Client: The target is a DUF1798 family protein from Geomicrobium: MVQQLRERSLQLLSDVERAKQYHRQKQEGQSFSFEGTILPFVNEVQERVEVWRGEALAFAEENAMNTLNAVQIEHTYENMYVIPTESFQAHVREKRYEERIQAIYYVMELLFDEMNEKSNAD

The starting minibinder is: MMSEEEREELREVEERIDDFLLDILSDLVKVFLFFGGEERRRMRREIRRLERRMRRIVLSSSLSPAVKRRLLRRIEVQMRELREKFRERARRRR

Predicted starting complex, target first:
């Protein structure tokens, strides 16, 4: 269970890096096919974050975590749900887009710290 | 045989369709957060169905450009109405 959550969290962070790359390319003038690129990527990330959400909520509840809670997990889920579409938009509010990504990183760091503490509790 | 100008016009129309569909999807993604997985899949199927209809119209060799514009505008209206229906349903699920 913890190993699965770690792997899913790492995959989502990889998805954030792919989203950032698409955003840079879009801002440099690249066009993207809706059916060929945009929709498949959006669907893949949204499906992965749905699974992650359930596993992260279960982990937080089972471990009675003070530093990571359901509200932070839900906010990360919402940001991951939105980021893929915003990445393909040239005129998105850049400060807000960056704030979503930073919020994702922050919660992922808290989650990794908790998972690592469980591994080191010998 | 298509001229270079005709190829460029086709690319521009396809880009406009892609941009329009992205705008609709972006708006609906925020609404998706209020629905369960089955309803989300249903909404995505409707978006794909309308997208395929738009593509068939654009690629038709038997329709005039004026007819294509008219049909695409009707599909755009249908897509905006679909978006509003899902937004209304999201408000009622509270």
């Amino acid at each position: 269970m913890v190993q699965q959550l770690r792997e899913r969290s790492l995959q989502l962070l990889s998805d954030v890096e792919r989203a950032k790359q698409y955003h840079r390319q879009k801002q440099e003038g690249q066009s993207f096919s809706f059916e060929g690129t945009i929709l498949p990527f959006v669907n893949e990330v949204q499906e992965r974050v749905e699974v992650w959400r359930g596993e992260a909520l279960a982990f937080a509840e089972e471990n009675a975590m003070n530093t990571l809670n359901a509200v932070q997990i839900e906010h990360t889920y919402e940001n991951m749900y939105v980021i893929p579409t915003e990445s393909f938009q040239a005129h998105v509010r850049e400060k807000r887009y960056e704030e979503r990504i930073q919020a994702i990183y922050y919660v992922m760091e808290l989650l990794f710290d908790e998972m690592n503490e469980k591994s080191n509790a010998d | 045989m298509m001229s270079e100008e005709e190829r460029e016009e086709l690319r521009e129309v396809e880009e406009r369709i892609d941009d329009f569909l992205l705008d609709i999807l972006s708006d609906l993604v925020k609404v998706f957060l209020f629905f369960g997985g089955e309803e989300r899949r249903r909404m995505r199927r409707e978006i794909r169905r309308l997208e395929r209809r738009m593509r068939r119209i654009v690629l038709s060799s038997s329709l005039s450009p004026a007819v294509k514009r008219r049909l695409l505008r009707r599909i755009e209206v249908q897509m905006r109405e679909l978006r509003e229906k899902f937004r209304e349903r999201a408000r009622r699920r509270r």

Consultant: All structures and binding outcomes here are computed predictions, not measurements.

Client: The first candidate changes binder Val29 to Ala, Lys30 to Arg and Val77 to Arg. How does it fare?

Consultant: It ranks far lower than the start, with no reliable binding arrangement. In helix 1, Val29 originally touches target Tyr81 and Val82, and Lys30 also meets Val82. Thinner packing may hurt here, but the three substitutions cannot be separated.

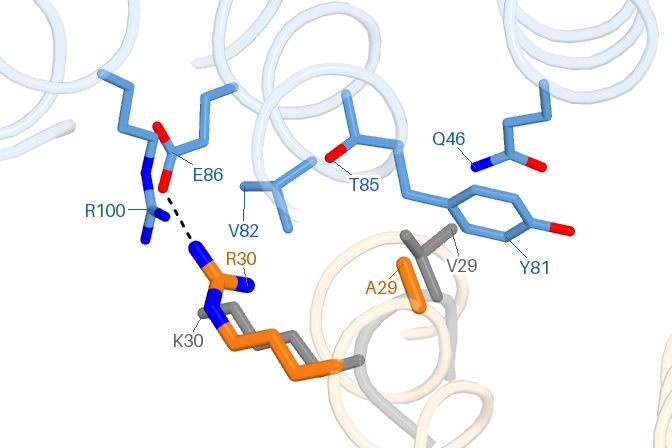
Lys30 to Arg and Val29 to Ala near target Tyr81, Val82 and Glu86, with old side chains gray, new ones orange and target residues blue. Here and below, any dashes link polar atoms that lie close in one sampled model; the text follows the consensus of the predictions, so the two can differ.

Client: What about Glu15 to Ala, Leu25 to Met and Lys30 to Leu?

Consultant: Predicted affinity decreases. Leu25 sits against target Phe34, Val42 and Thr85, whereas Met keeps only Phe34, suggesting that the flexible chain fills this patch poorly. Leu30 still meets target Val82, and Ala15 gives up only a marginal contact.

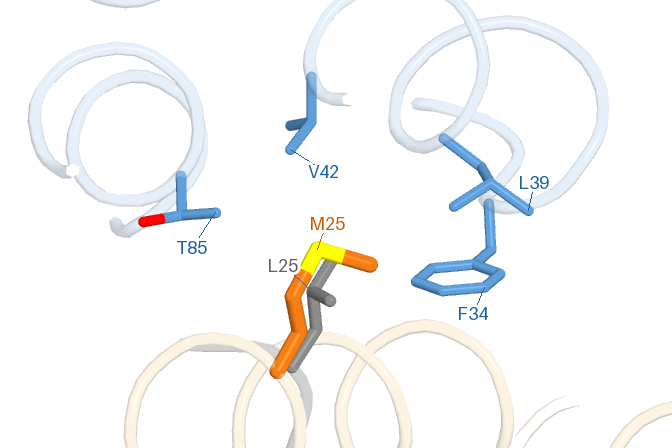
Leu25 to Met near target Phe34, Val42 and Thr85.

Client: And Leu22 to Ile, Arg40 to Lys and Glu51 to Val?

Consultant: This candidate ranks lower. Ile22 loses target Gln89 and Val51 loses target Glu35. In helix 2, the shorter Lys40 gives up arginine's salt bridge to target Glu50 and hydrogen bond to target Tyr77. Any of these could contribute.

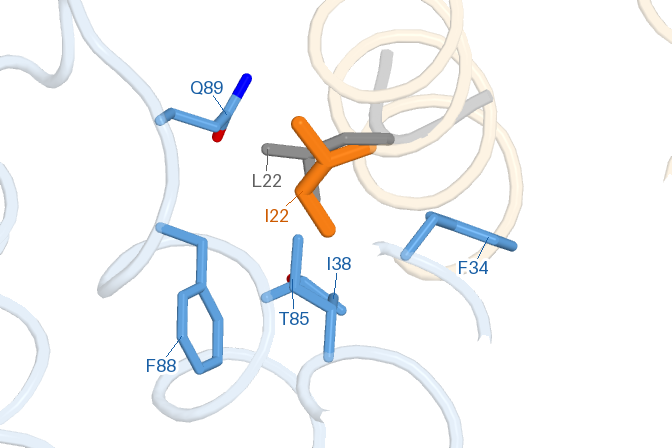
Leu22 to Ile near target Ile38, Phe88 and Gln89.

Client: Next is Glu15 to Ala, Asp18 to Asn and Arg40 to Glu.

Consultant: The calculation strongly disfavors it and finds no dependable placement. Reversing the charge at binder position 40 would put an acid near target Glu50, so repulsion is a plausible contributor.

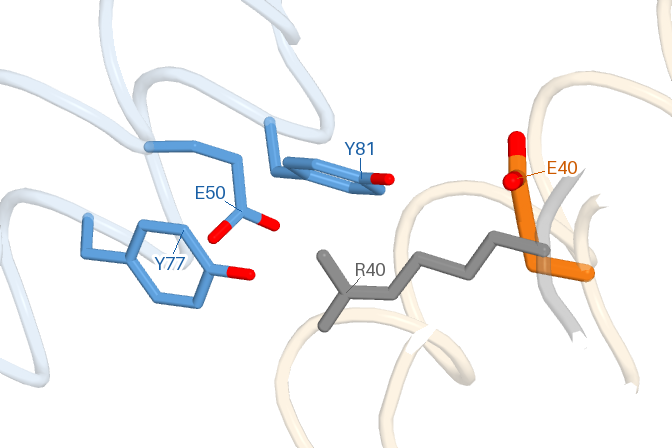
Arg40 to Glu, laid onto the earlier pose, near target Glu50, Tyr77 and Tyr81.

Client: What happens with Ser26 to Thr and Val29 to Ala?

Consultant: A large predicted loss follows, and the binding geometry becomes uncertain. Ser26 originally hydrogen-bonds to target Gln89, while Val29 covers target Tyr81 and Val82. The starting interface apparently cannot absorb this pair of changes.

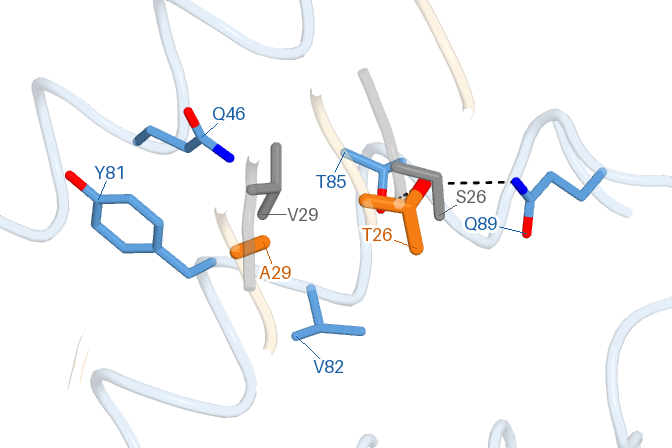
Val29 to Ala and Ser26 to Thr near target Tyr81, Val82 and Gln89.

Client: How about Leu22 to Gln, Lys30 to Glu and Leu33 to Phe?

Consultant: They are predicted to destabilize the complex greatly, leaving no trustworthy structure. Gln22 would bring a polar group to target Ile38 and Phe88, Glu30 might repel target Glu86, and Phe33 adds bulk where leucine meets target Glu78 and Tyr81. The start is still the running best.

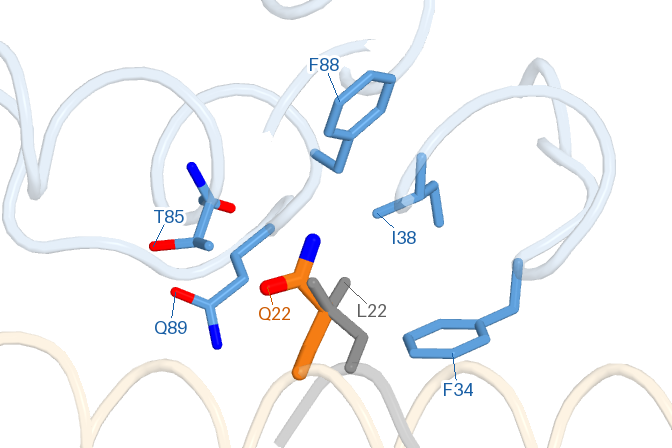
Leu22 to Gln, laid onto the earlier pose, near target Ile38 and Phe88.

Client: What of Leu22 to Val, Leu25 to Phe and Lys30 to Arg?

Consultant: This candidate ranks higher and becomes the running best. Phe25 keeps leucine's partners and adds target Leu39, so the ring probably fills the hydrophobic patch better. Arg30 gains a salt bridge to target Glu86, despite lying near target Arg100. The smaller Val22 retains target Ile38 and Gln89 but loses Thr85 and Phe88.

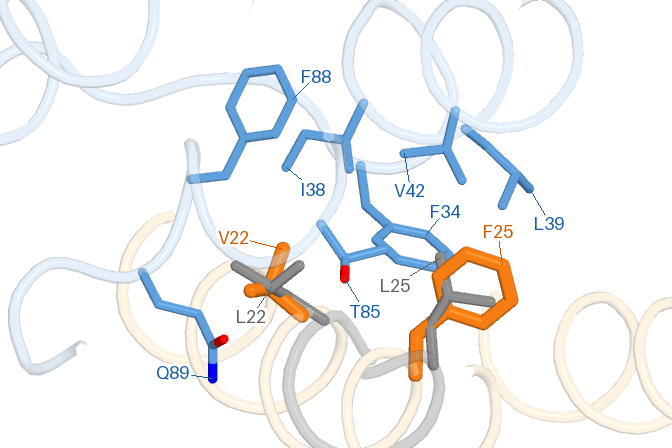
Leu22 to Val and Leu25 to Phe near target Phe34, Ile38, Leu39 and Val42.

Client: From there, what do Leu33 to Arg and Gln78 to Gly do?

Consultant: They give a predicted gain, and both carry forward. Local contacts hardly explain it: Arg33 loses the loop leucine's packing and nears target Arg100, while Gly78 only grazes target Phe34 and Glu35. Helix 3 does engage, though, with binder Glu81, Leu82 and Lys85 reaching target Leu39, Phe34 and Asn43 respectively. Perhaps glycine lets that helix settle closer, offsetting the lost salt bridge of binder Arg40.

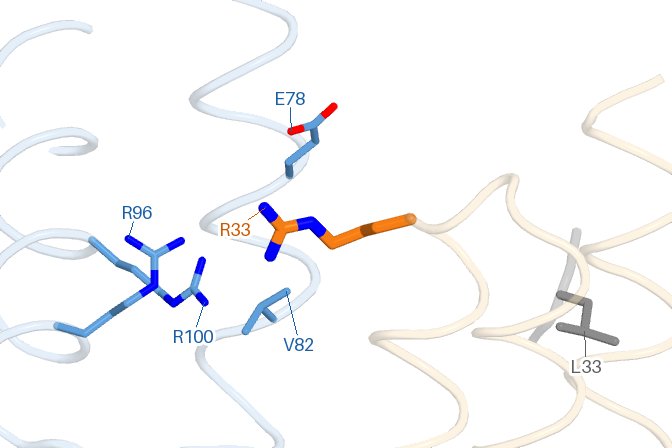
Leu33 to Arg near target Glu78 and Arg100, with the old binder laid onto the new pose.

Client: And Phe25 to Glu with Arg89 to His?

Consultant: Predicted affinity decreases sharply. Glu25 loses target Phe34, Leu39 and Val42, hydrophobic neighbors ill suited to a charge. His89 keeps a hydrogen bond to target Tyr81 but loses arginine's salt bridge to target Glu50. Both substitutions probably cost something.

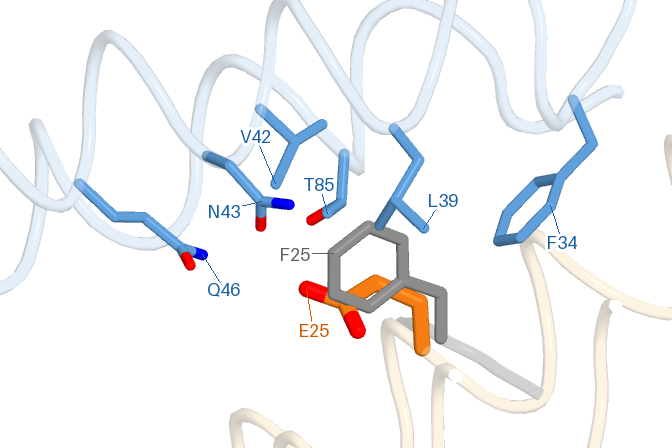
Phe25 to Glu near target Phe34, Leu39 and Val42.

Client: Consider Arg30 to Gly, Lys85 to Arg and Arg92 to Gln.

Consultant: The calculation disfavors this candidate. Salt bridges disappear between Arg30 and target Glu86 and between Arg92 and target Glu50. Arg85 adds a hydrogen bond to target Tyr81, apparently too little to compensate.

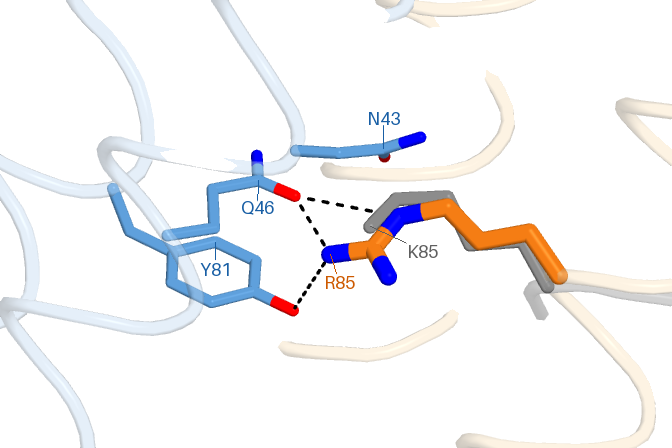
Lys85 to Arg near target Asn43, Gln46 and Tyr81.

Client: What about Glu15 to Val, Asp18 to Tyr and Lys85 to Arg?

Consultant: That ranks far lower. Val15 cannot keep glutamate's hydrogen bond to target Ser31. Tyr18 lies against target Phe32 and Phe34 but loses aspartate's bond to the Phe34 backbone. Arg85 preserves lysine's hydrogen bonds, so the helix 1 substitutions seem the likelier cause.

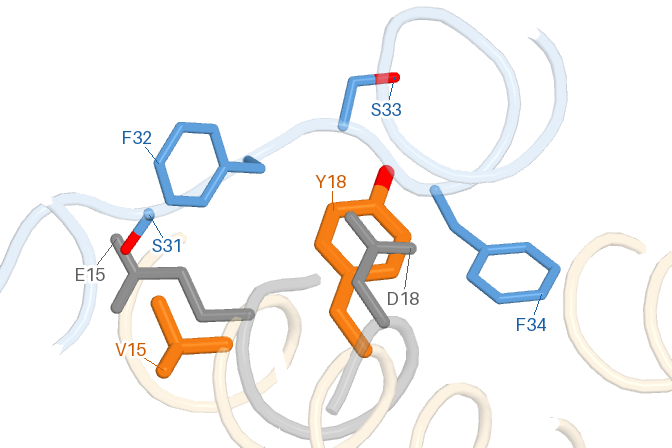
Asp18 to Tyr and Glu15 to Val near target Ser31, Phe32 and Phe34.

Client: Next come Leu21 to Ile, Ser26 to Arg and Glu81 to Val.

Consultant: The predicted loss is large, and the binder cannot be placed reliably. A long arginine may crowd the spot where Ser26 bonds to target Gln89, and Ile21 may fit target Phe34 differently, but neither idea is isolated.

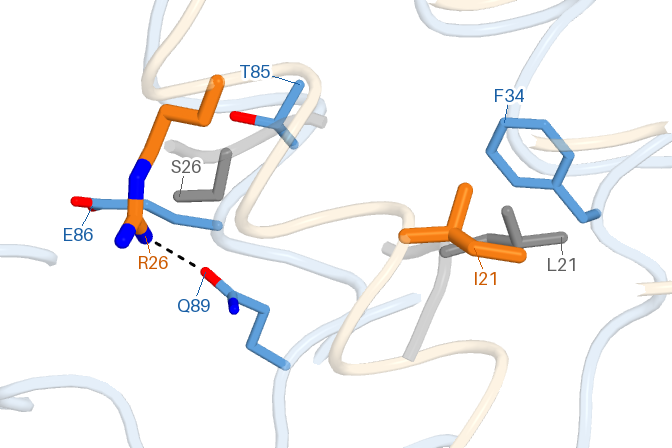
Ser26 to Arg and Leu21 to Ile near target Phe34, Thr85 and Gln89.

Client: How do Ser26 to Thr, Val29 to Ala and Glu81 to His fare?

Consultant: They are predicted to stabilize the complex, giving a new running best. Thr26 hydrogen-bonds to target Thr85 while touching Gln89, and Ala29 still meets target Tyr81 and Val82. His81 replaces a like-charge pairing with target Glu35 by a hydrogen bond. The first two substitutions ranked far lower on the starting design, so their effect seems to depend on His81, the intervening changes, or both.

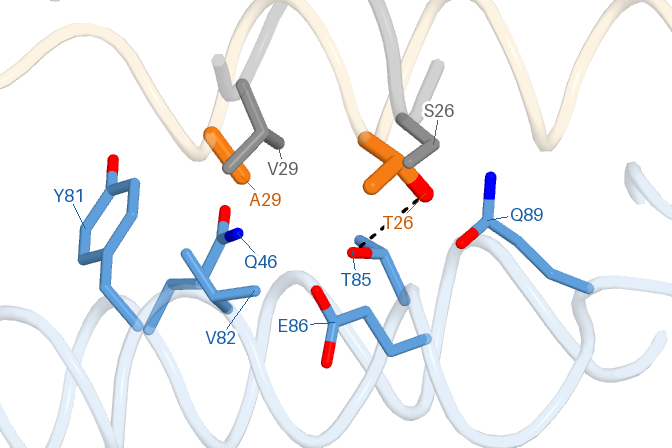
Val29 to Ala and Ser26 to Thr near target Tyr81, Val82, Thr85 and Gln89.

Client: And Asp18 to Trp, His81 to Ile and Leu82 to Tyr?

Consultant: This candidate is strongly disfavored by the calculation. Trp18 spreads from target Phe34 toward Ile38 and Phe88, but the binder shifts: its Val22 loses those last two partners, and its Asp19 loses a salt bridge to target Lys26. Ile81 cannot hydrogen-bond to target Glu35, and Tyr82 leaves target Phe34. The added bulk may displace useful contacts.

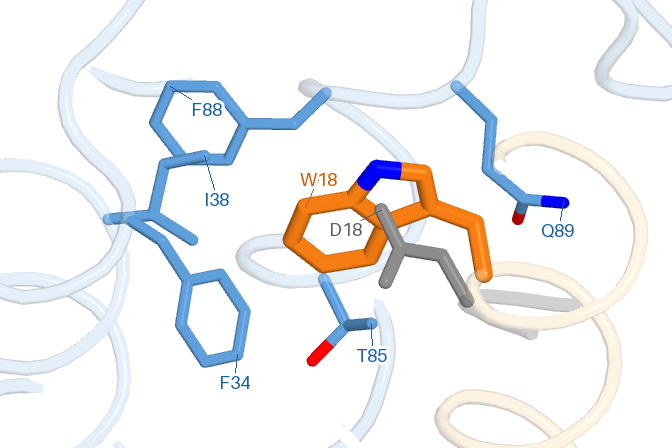
Asp18 to Trp near target Phe34, Ile38 and Phe88, with the old binder laid onto the new pose.

Client: What follows from Glu15 to Leu and Leu21 to Met?

Consultant: Predicted affinity is about unchanged, so neither is kept. Leu15 loses the hydrogen bond to target Ser31, suggesting that it is dispensable here, while Met21 maintains hydrophobic contact with target Phe34.

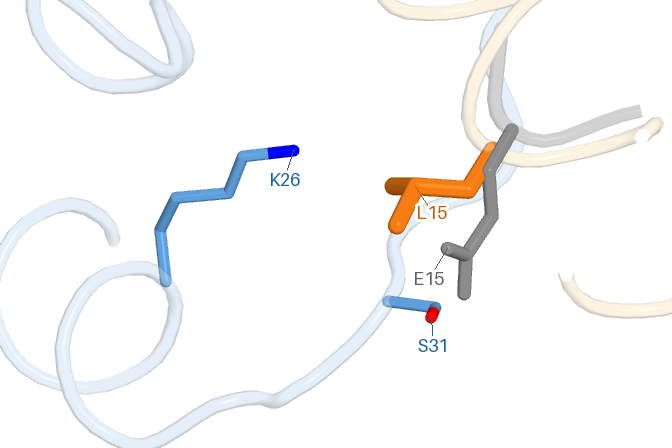
Glu15 to Leu near target Lys26 and Ser31.

Client: How about Arg33 to Lys and Lys85 to Trp?

Consultant: It ranks about level with the running best, which stays. Where Arg33 has no stable partner, Lys33 forms salt bridges to target Glu74 and Glu78, though near target Arg53. Trp85 trades a bond to target Asn43 for packing against Gln46 and Tyr81. Binder Ala29 and Phe32 lose some packing, so the effects may cancel.

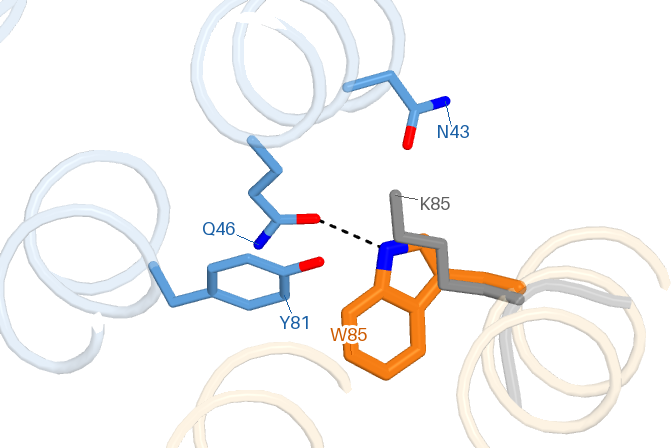
Lys85 to Trp near target Asn43, Gln46 and Tyr81.

Client: What do Asp18 to Thr and Val77 to Arg do?

Consultant: Predicted affinity increases, and both carry forward. Val77 scarcely reaches target Glu35, whereas the long, positive Arg77 forms a salt bridge with it. Thr18 leaves target Phe34 and only brushes Phe32 and Ile38. The salt bridge is the likelier explanation, though the substitutions come together.

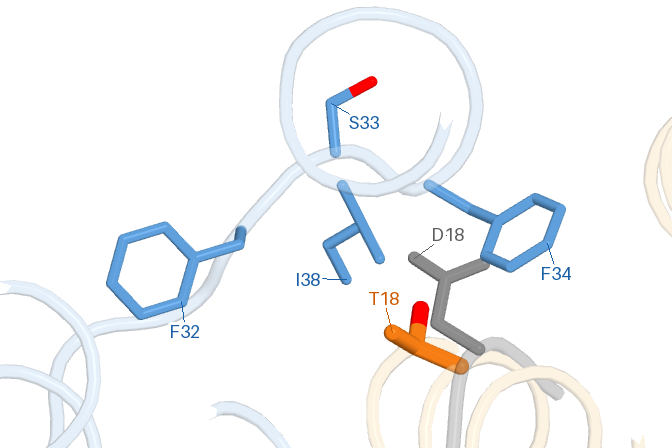
Asp18 to Thr near target Phe32, Phe34 and Ile38.

Client: And Leu21 to Ala with Arg92 to Leu?

Consultant: They are predicted to destabilize the complex greatly. Leu92 forfeits the salt bridge to target Glu50. Ala21 still touches target Phe34 but offers less surface, and binder Leu82 loses that ring while Phe25 loses target Thr85. Both charge pairing and packing may matter.

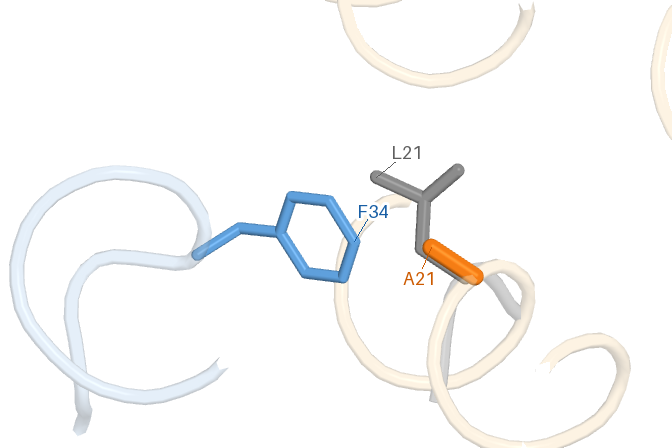
Leu21 to Ala beside target Phe34.

Client: What about binder Phe32 to Val and Ser60 to Glu?

Consultant: The ranking is essentially unchanged, and neither is kept. Val32 still meets target Tyr77, Glu78 and Tyr81, so this loop position appears not to need a ring. Binder position 60 has no lasting target contact either way.

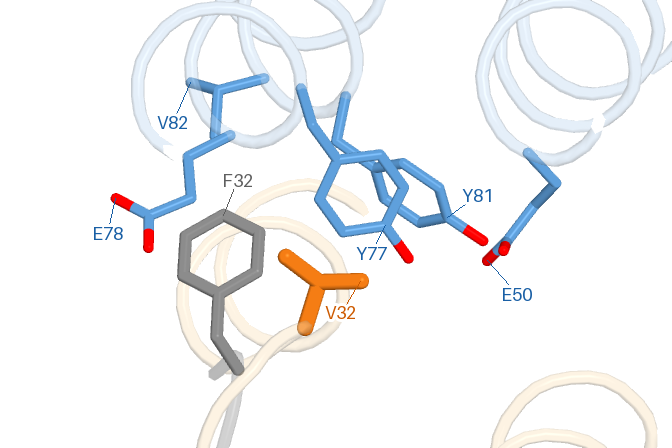
Binder Phe32 to Val near target Tyr77, Glu78 and Tyr81.

Client: Which design is best overall?

Consultant: The one that adds Thr18 and Arg77 to the earlier Val22, Phe25, Thr26, Ala29, Arg30, Arg33, Gly78 and His81. It ranks far higher than the start, with a confidently predicted interface: MMSEEEREELREVEERITDFLVDIFTDLARVFRFFGGEERRRMRREIRRLERRMRRIVLSSSLSPAVKRRLLRRIERGMRHLREKFRERARRRR

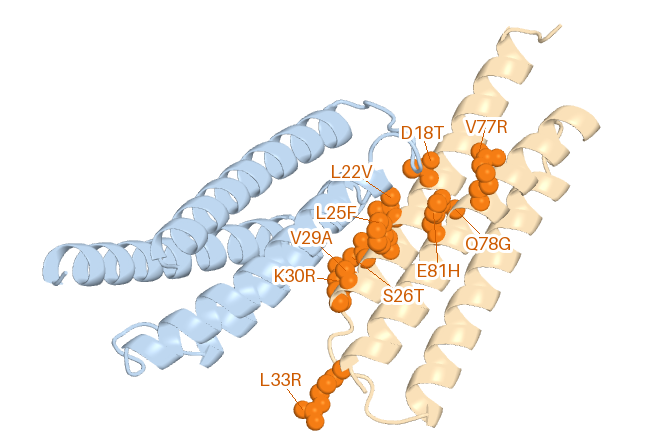
The final complex, with the target pale blue, the binder pale orange and side chains that differ from the start as orange spheres.

Client: So what does this target want from a binder?

Consultant: The predictions favor a hydrophobic center: binder Phe25 against target Phe34, Leu39 and Val42, supported by Leu or Met at 21, Val22 and Leu82. Compact Thr26 and Ala29 fit in the later designs, and position 32 accepts Phe or Val.

Around that center, they favor partners for the target's acids: Arg30 for Glu86, Arg77 and His81 for Glu35, and Arg92 for Glu50. Binder Lys85 supplies hydrogen bonds to target Asn43 and Gln46, and Arg89 to target Tyr81.

They disfavor candidates with a charge at binder position 25, large aromatics at 18, arginine at 26, alanine at 21 or no salt bridge from 92. Because every candidate combines substitutions, each preference is an inference that may depend on its neighbors.